# Side-chain replacements in a minibinder against DprA

A surface that mixes hydrocarbon with positive charge poses a chemical problem: a binder must cover the nonpolar groups without cutting the charged ones off from water or a polar partner. The site studied here, on the SMF family protein DprA (DNA processing chain A) of Mycoplasmopsis meleagridis, is such a surface, with leucines and tyrosines lying among lysines and an arginine.

Target sequence: MEETLVYLTWKYKGNIKDIYYALRNKEETNKAELTQFLLELEKQNIEYITVLDDNYPSDLKIVKYSPYVLFYKGNLELLKNNKICLTADYDNDICKNNIQNNIEILVKNNTLVTTNFKNLDAYIIQKWREKEGNIIFPLANGIGFNNEEIIDEKELLISMYPPNVNPKLERYRERNVLISLLCKYLICYSAKNNSGIINLALSFANVGKEVYCYPGYSLDDGNTFLIKSGANMITGLADIYYY

Starting design, a 64-residue minibinder: MKKLEDMTLAELVLAQLRYEQASKQLETGEPTSEEFKNMTKEEIEAFNKKAEAVLDEHDKELEQ

This is the structural model for those sequences.
């Protein structure tokens, strides 16, 4: 059964709908193709869990269309920890000071889950690592498509997609849903107008998770939009009851 | 054992496949997995009938 899931996930590039129909139609497993795929996983030191495994994150089962397989590299035990997402667009001293002050406290009892956007997320990741914190990197691509590097026992790469599968807009959106399911809440320190952070925040709201935003820098930036849309405005962690 | 109505789509389709195999094993006198140790063939078939009805409804939704 697990091998069937791994085979279909490889064949259909992690597409949950396609895998479902393949299972409904009792599509047969090609053992030669499966064997080649399992050898590729071993070569790259990529492991997996399935929806059938006892250690599959129960947080992912609150949605109808849960992933069949999660591929991973690193410390899978991090999925058991309290998890939060922090993100920011603007590189300025106010934003960085808020991030650094919050990390000092948050790192003690939380694992960071990060989108690793090409924004200020790199600074967040750096500061979290400086405090010896744990990090989970959910990918919109298969492991190995980029040169992803993690700190062995402190960090985890996870992906719904087989190795080397390319990212695309749909997969970024699916990855953001995965993050929202795994995390307690999102803190957005700053967001540009039309930022990818907006979709991430909407994913949290859609699954009933809190979104906390610092005040925006303008009437039309992403933080102002999110606050007007119902996100909780904060000026510090004291405004979050269970951080 | 998780109730059928509490299953995700993934869990339900996989449960149906397991229950179908267990029904065949009981017909042939082969040992089932431990999951089915205390289940009758009639209980297994009742689950499969209910699961097929739920999956057929999901198939209609996905086609839209």
């Amino acid at each position: 059964m697990e091998e069937t899931l791994v085979y279909l996930t490889w064949k259909y590039k992690g597409n949950i709908k396609d895998i479902y129909y393949a299972l409904r139609n009792k599509e047969e497993t090609n053992k030669a193709e499966l064997t080649q795929f399992l050898l590729e996983l071993e070569k790259q030191n990529i492991e997996y869990i399935t929806v059938l495994d006892d250690n599959y994150p129960s947080d992912l089962k609150i949605v109808k269309y849960s992933p069949y397989v999660l591929f991973y590299k690193g410390n899978l035990e991090l999925l058991k920890n309290n998890k939060i997402c922090l993100t920011a667009d603007y590189d300025n001293d106010i934003c960085k000071n808020n991030i650094q002050n919050n990390i000092e406290i948050l790192v003690k009892n939380n694992t960071l889950v990060t989108t690793n956007f090409k924004n200020l997320d790199a600074y967040i990741i750096q500061k979290w690592r400086e405090k010896e914190g744990n990090i989970i990197f959910p990918l919109a691509n298969g492991i190995g498509f980029n040169n992803e590097e993690i700190i062995d026992e402190k960090e985890l790469l996870i992906s719904m997609y087989p190795p080397n599968v390319n990212p695309k807009l749909e997969r970024y959106r699916e990855r953001n849903v995965l993050i929202s399911l795994l995390c307690k809440y999102l803190i957005c320190y700053s967001a540009k107008n039309n930022s990818g952070i907006i979709n991430l925040a909407l994913s949290f709201a859609n699954v009933g998770k809190e979104v906390y935003c610092y005040p925006g820098y303008s009437l039309d930036d992403g933080n102002t939009f999110l606050i007007k849309s119902g996100a909780n405005m904060i000026t510090g962690l004291a405004d979050i009851y269970y951080y | 054992m998780k109730k059928l109505e509490d299953m995700t789509l993934a869990e339900l389709v996989l449960a149906q496949l397991r229950y179908e195999q267990a029904s065949k094993q009981l017909e042939t006198g082969e040992p089932t997995s431990e999951e089915f140790k205390n289940m009758t063939k009639e209980e297994i078939e009742a689950f499969n009938k209910k699961a097929e009805a739920v999956l057929d409804e999901h198939d209609k939704e996905l086609e839209q």

Binding was never measured, and all structures and outcomes below were computed. Each round made one or two replacements in the binder and compared the result with the best design so far.

## The two helices and their footing

In the starting design, helix 1 of the binder laid L9, A10, V13, L14 and L17 against the target. Helix 2 faced the target's Y20, R24 and K64.

In round 1, the model suggested that L55F lowered affinity. The leucine had rested against the target's Y20 and R24, with a hydrogen bond from its backbone to Y20. The variant could not be placed reliably, so no new contacts were available to explain the loss. L55 was retained.

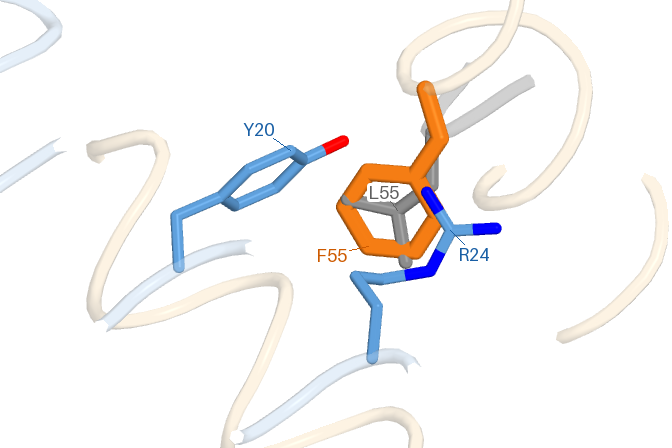
L55F beside the target's Y20 and R24, with the old side chain in gray, the new one in orange and target residues in blue. Only one of the repeated predictions is pictured each time, with dashes for its possible hydrogen bonds; the text goes by what most predictions agree on, which may be fewer bonds.

For A10E, in round 2, the predicted verdict was impaired binding. The alanine had fitted against the target's V51 and Y68, whereas the glutamate only grazed V51 and L52. The binder shifted, and its E11 lost a salt bridge to the target's K61. A carboxylate was probably ill suited to the nonpolar spot the alanine had occupied, and the replacement was dropped.

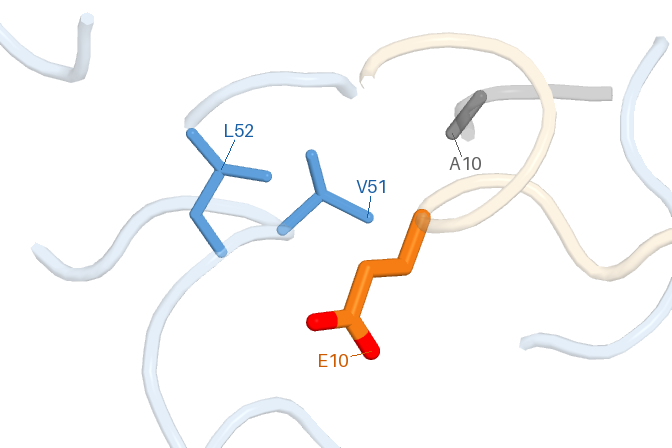
A10E near the target's V51 and L52, with the old binder laid onto the new pose.

In round 3, H58G was computed to be unfavorable for binding. The histidine had lain against the target's K64 and hydrogen-bonded to it, while glycine made only marginal contact with the target's Y20. The salt bridge from binder E61 to K64 also disappeared. Removing the side chain probably cost surface contact, and glycine also tends to destabilize helices. H58 stayed.

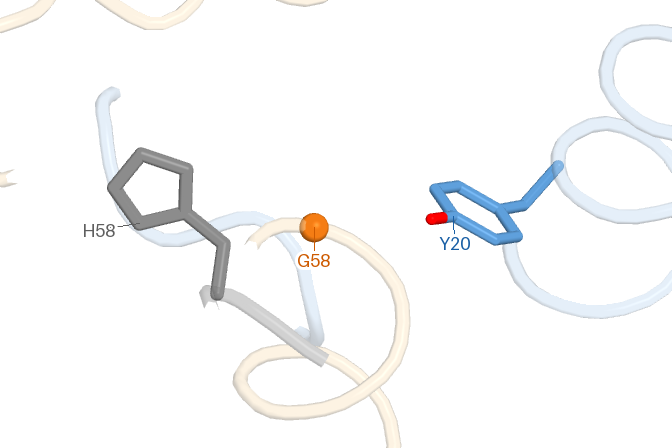
H58G near the target's Y20, with the old binder laid onto the new pose.

In round 4, L9F+A10E was predicted to strengthen binding greatly. The binder shifted, and position 9 left the target's Y20 and Y65 to nestle among V51, K61, K64, S66, P67 and Y68, forming a backbone-to-backbone hydrogen bond with K61. E10 took over the salt bridge to K61 from binder E11, and the backbones of binder L4 and M7 hydrogen-bonded to K64.

The glutamate that had been unfavorable alone thus had a charged partner, plausibly because the phenyl ring seated the helix differently. L9F was not tested alone, so the gain belonged to the pair, which was carried forward.

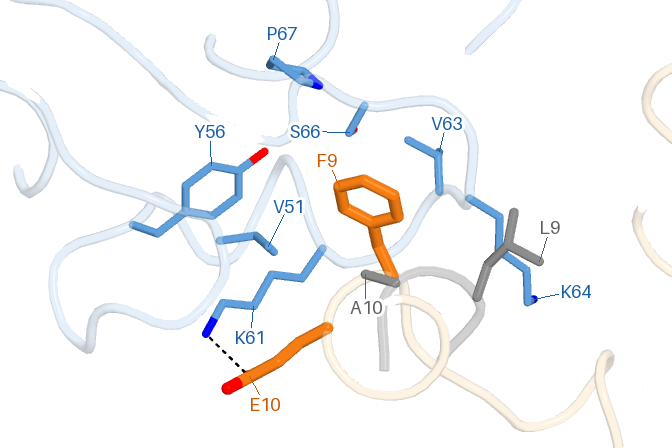
L9F+A10E among the target's V51, K61, K64, S66 and P67, with the old binder laid onto the new pose.

## The helical face around the target's Y20 and R24

The complex bearing Q16H+D59E, from round 5, was likely looser than that of the best design so far. Histidine reached the target's R24 but lacked the glutamine's hydrogen bonds to Y68 and the backbone of Y20. The longer acid at position 59 kept the salt bridge to R24 but lost the aspartate's side-chain hydrogen bond to Y20, bonding through its backbone instead. Either loss could have mattered, and neither replacement was kept.

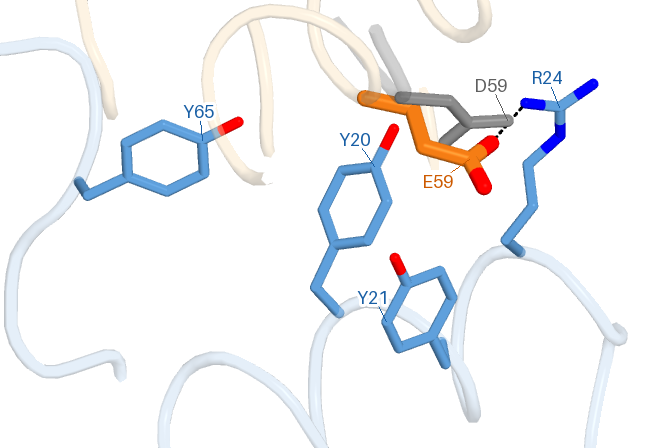
D59E with the target's Y20, Y21, R24 and Y65.

With L55F+H58F, in round 6, the complex was expected to be more stable. In the shifted pose, H58 had touched only the target's Y20, whereas F58 spanned Y20 and K64. F55 lay against the target's R24, and its backbone hydrogen-bonded to both Y20 and R24. Flat rings suit tyrosine and the hydrocarbon stems of lysine and arginine, which may explain the gain. L55F had been unfavorable in round 1, but both its partner replacement and the pose now differed. The pair became part of the best design so far.

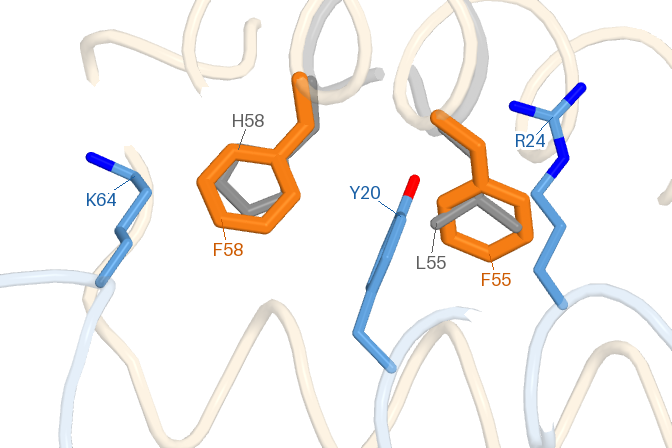
L55F+H58F with the target's Y20, R24 and K64.

## Helix 1 and the loop before it

In round 7, the model suggested that E10K+K24Y left affinity far lower. The pair removed the salt bridges from binder E10 to the target's K61 and from binder K24 to the target's E28, and no dependable pose emerged. Repulsion between K10 and K61 was a plausible cause, though not an isolated one. Both replacements were discarded.

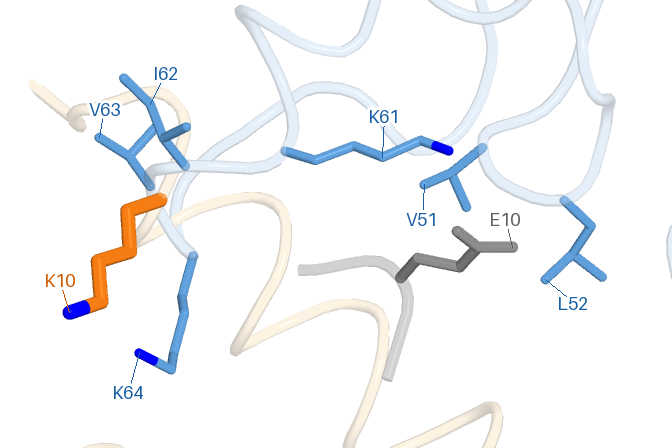
E10K near the target's V51, L52 and K61, with the variant laid onto the earlier design's pose.

The computed verdict on M7V+E10S, in round 8, was severe impairment. Serine gave up the salt bridge to the target's K61 and hydrogen-bonded to S66 in a displaced pose. Valine scarcely reached the target's K64, to which the methionine backbone had bonded. Binder L4 also lost K64, and F9 left the target's V51. The new hydrogen bonds apparently did not compensate, and the pair was rejected.

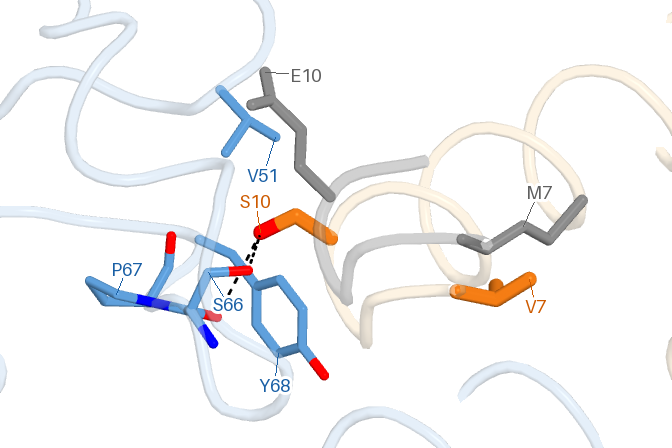
M7V+E10S near the target's V51, S66, P67 and Y68, with the old binder laid onto the new pose.

Y19Q, in round 9, was predicted to be highly unfavorable. The tyrosine had lain along the target's K26, and with glutamine the binder's placement became uncertain. A ring may cover the lysine stem better than a flexible amide does, although this modest contact did not readily explain so large an effect. Y19 was retained.

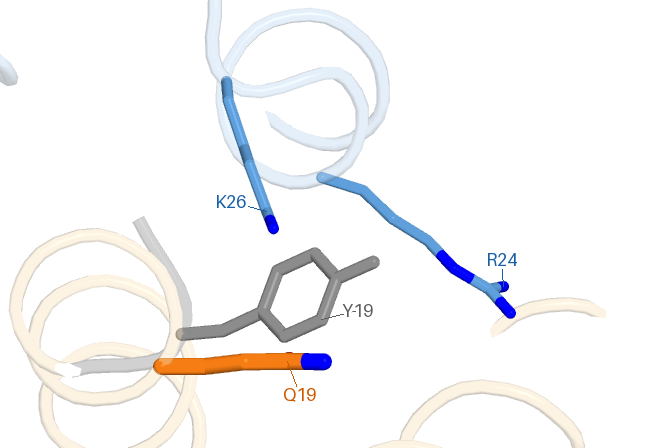
Y19Q near the target's R24 and K26.

In round 10, L4D+F9N was predicted to weaken binding sharply. The leucine had rested against the target's K64, and the phenylalanine had filled the space bordered by V51, P67 and Y68. With small polar residues at both positions, no trustworthy pose was found. Lost nonpolar contact was a likely reason, and the pair was set aside.

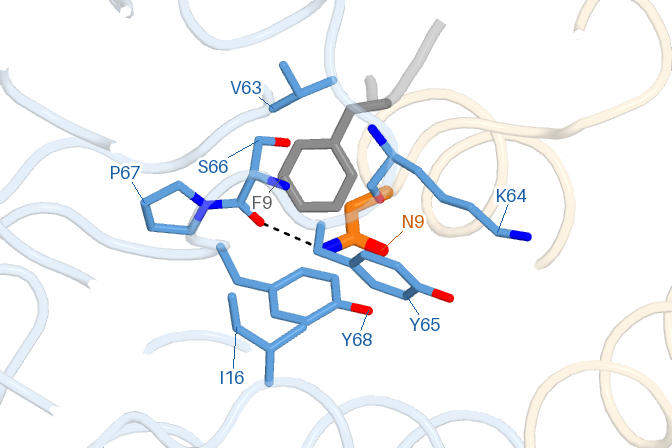
F9N beside the target's loop from V63 to Y68.

The complex with Q21Y+K24N, from round 11, was likely much looser. Tyrosine made fuller contact with the target's M1 than the glutamine had, but asparagine found no steady partner where the lysine had paired with the target's E28. The lost salt bridge was an uncertain explanation for a decline this large, and the tyrosine could also have contributed. Neither replacement was kept.

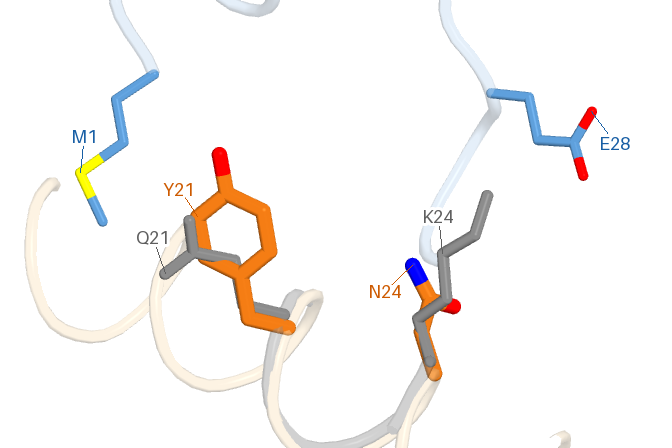
Q21Y+K24N with the target's M1 and E28.

With F9K+F55M, in round 12, the complex was expected to be far less stable. The pair removed the rings that had met the target's loop around P67 and its R24, and the binder had no well-defined position. A lysine at position 9 would bring positive charge into a largely nonpolar site flanked by the target's K61 and K64, but the methionine's share was unknown. Both phenylalanines stayed.

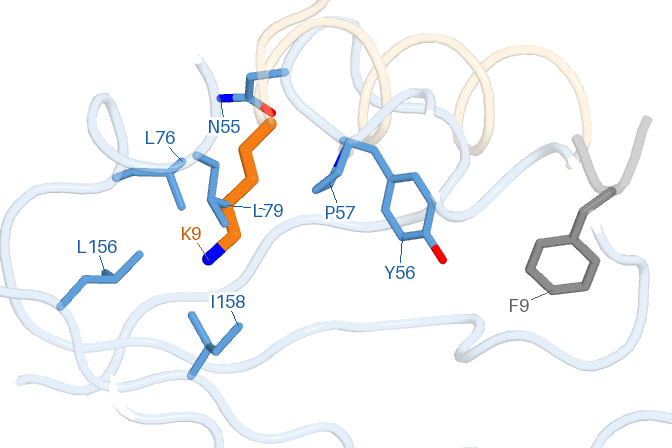
F9K with the target's N55, Y56, P57 and L76, with the variant laid onto the earlier design's pose.

In round 13, the model suggested that Q16L raised affinity. Leucine kept the glutamine's contacts with the target's Y20 and L23 and added R24, giving up a hydrogen bond to Y68. Binder E63 gained a salt bridge to the target's K17 and a hydrogen bond to Y21, while binder L62 lost K17 and binder K24 lost its bridge to E28. Histidine had reached the same neighbors in round 5, in an unfavorable pair, so the benefit probably came from leucine's nonpolar character more than its reach. Q16L was carried forward.

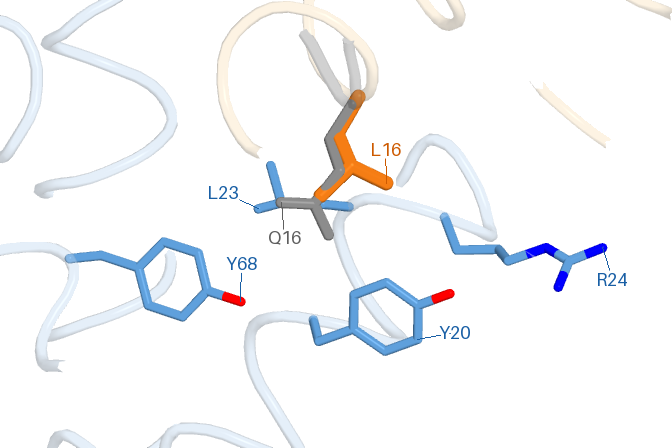
Q16L with the target's Y20, L23, R24 and Y68.

## The end of helix 2 and its neighbors on helix 1

For F58E+L62Y, in round 14, the predicted verdict was a large impairment. Glutamate still touched the target's Y20 but no longer reached K64, despite their opposite charges. Tyrosine gained the target's K17 and lost the leucine's contact with Y65. Binder M7 and L12 also let go of K64, suggesting a looser hold on that loop. The pair was dropped.

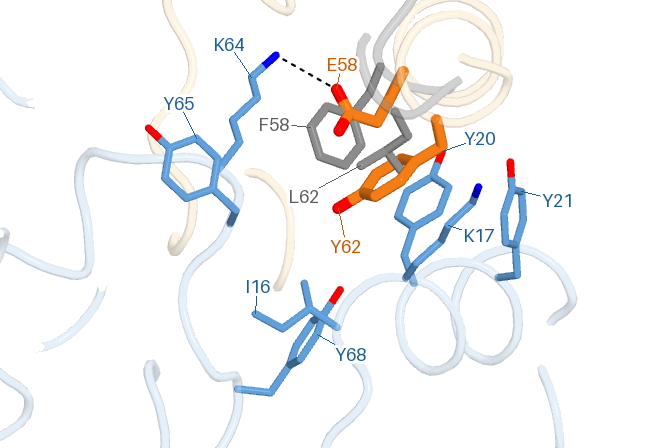
F58E+L62Y with the target's K17, Y20, Y21, K64 and Y65.

E10D+E63D, in round 15, was computed to be roughly neutral. D10 preserved the salt bridge to the target's K61, but D63 fell short of the glutamate's bonds to the target's K17 and Y21. This suggested that either acid could serve at position 10 and that the bonds from position 63 added little. The best design so far was left unchanged.

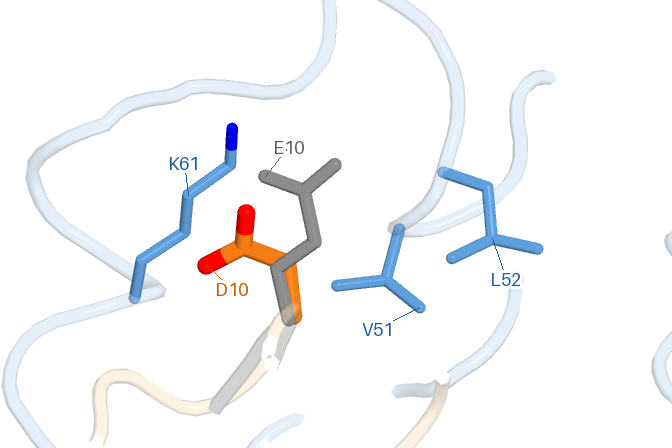
E10D with the target's V51, L52 and K61.

In round 16, F58L was predicted to weaken binding. Leucine kept the target's Y20 but exchanged K64 for Y65. Binder L12 also lost K64, and the backbone of binder F55 lost its hydrogen bond to R24. Nonpolar character alone seemed insufficient here, perhaps because the broader ring was needed to span Y20 and K64. F58 was retained.

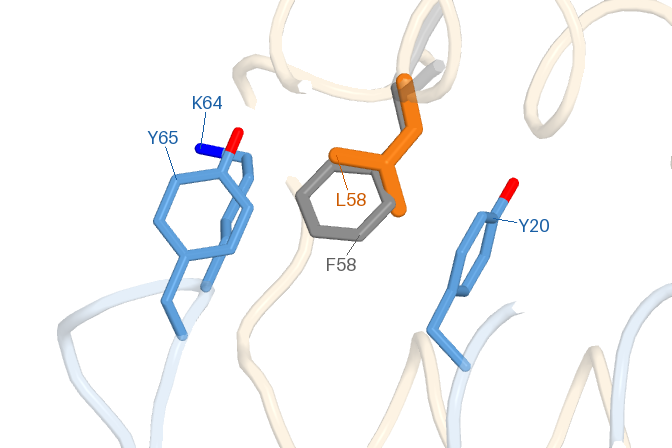
F58L with the target's Y20, K64 and Y65.

The complex bearing Y19N+D59N, from round 17, was likely far looser, and its geometry could not be established. The pair removed the ring beside the target's K26 and the charge that had paired binder D59 with the target's R24. Because an amide at position 19 had been very unfavorable by itself in round 9, the cost of D59N remained unclear. Both replacements were rejected.

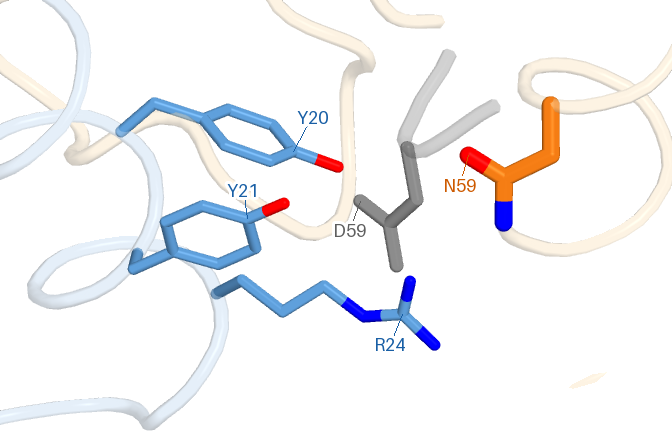
D59N near the target's Y20, Y21 and R24, with the variant laid onto the earlier design's pose.

With F9M+V13I, in round 18, the complex was expected to be much less stable. Methionine kept the target's V51, S66 and Y68 but lost K61, K64 and P67, along with the backbone hydrogen bond. Isoleucine left the target's V51 and gained M1 and L52, while binder L4 and M7 lost K64. A flexible chain may have filled the ring's place poorly, or the larger residue at position 13 may have nudged the helix. Neither was kept.

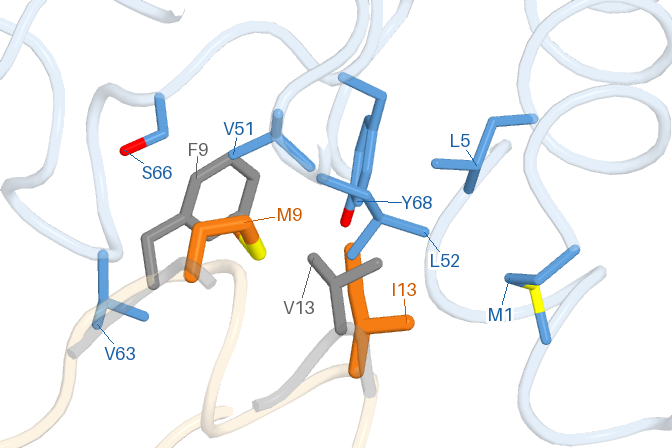
F9M+V13I with the target's M1, L5, V51, L52, V63, S66 and Y68.

## What the target wants from a binder

The best design overall came from round 13 and carried L9F+A10E+Q16L+L55F+H58F. It was predicted to bind far better than the starting design, and its interface was modelled with confidence.

Final sequence: MKKLEDMTFEELVLALLRYEQASKQLETGEPTSEEFKNMTKEEIEAFNKKAEAVFDEFDKELEQ

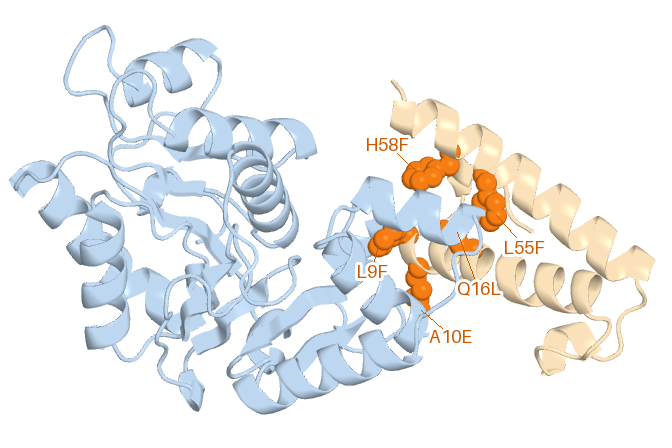
The whole final complex, with the target in pale blue, the binder in pale orange and the side chains that differ from the start as orange spheres.

On helix 1, the predictions favored phenylalanine at position 9, seated in the target's loop from K61 to Y68, together with an acid at position 10 to pair with K61. They also favored leucine at position 16, against the target's Y20, L23 and R24, and tyrosine at position 19, along K26. Binder V13, L14 and L17 covered the target's patch around L5, V51 and L52, and the backbones of binder L4 and M7 held K64.

On helix 2, the predictions favored phenylalanine at position 58, spanning the target's Y20 and K64, accompanied by F55 against R24. Binder D56 and D59 supplied charge for R24, and L62 covered the neighboring tyrosines, although these residues were never varied alone.

The predictions argued against an amide at position 19, glycine or leucine at position 58, and an acid at position 10 without F9. On the evidence of paired replacements, they also disfavored removing the ring at position 9 and, once that ring was present, the acid at position 10. Overall, they favored rings and leucines against the target's tyrosines and the stems of its basic residues, with acids placed where they could reach the charged tips.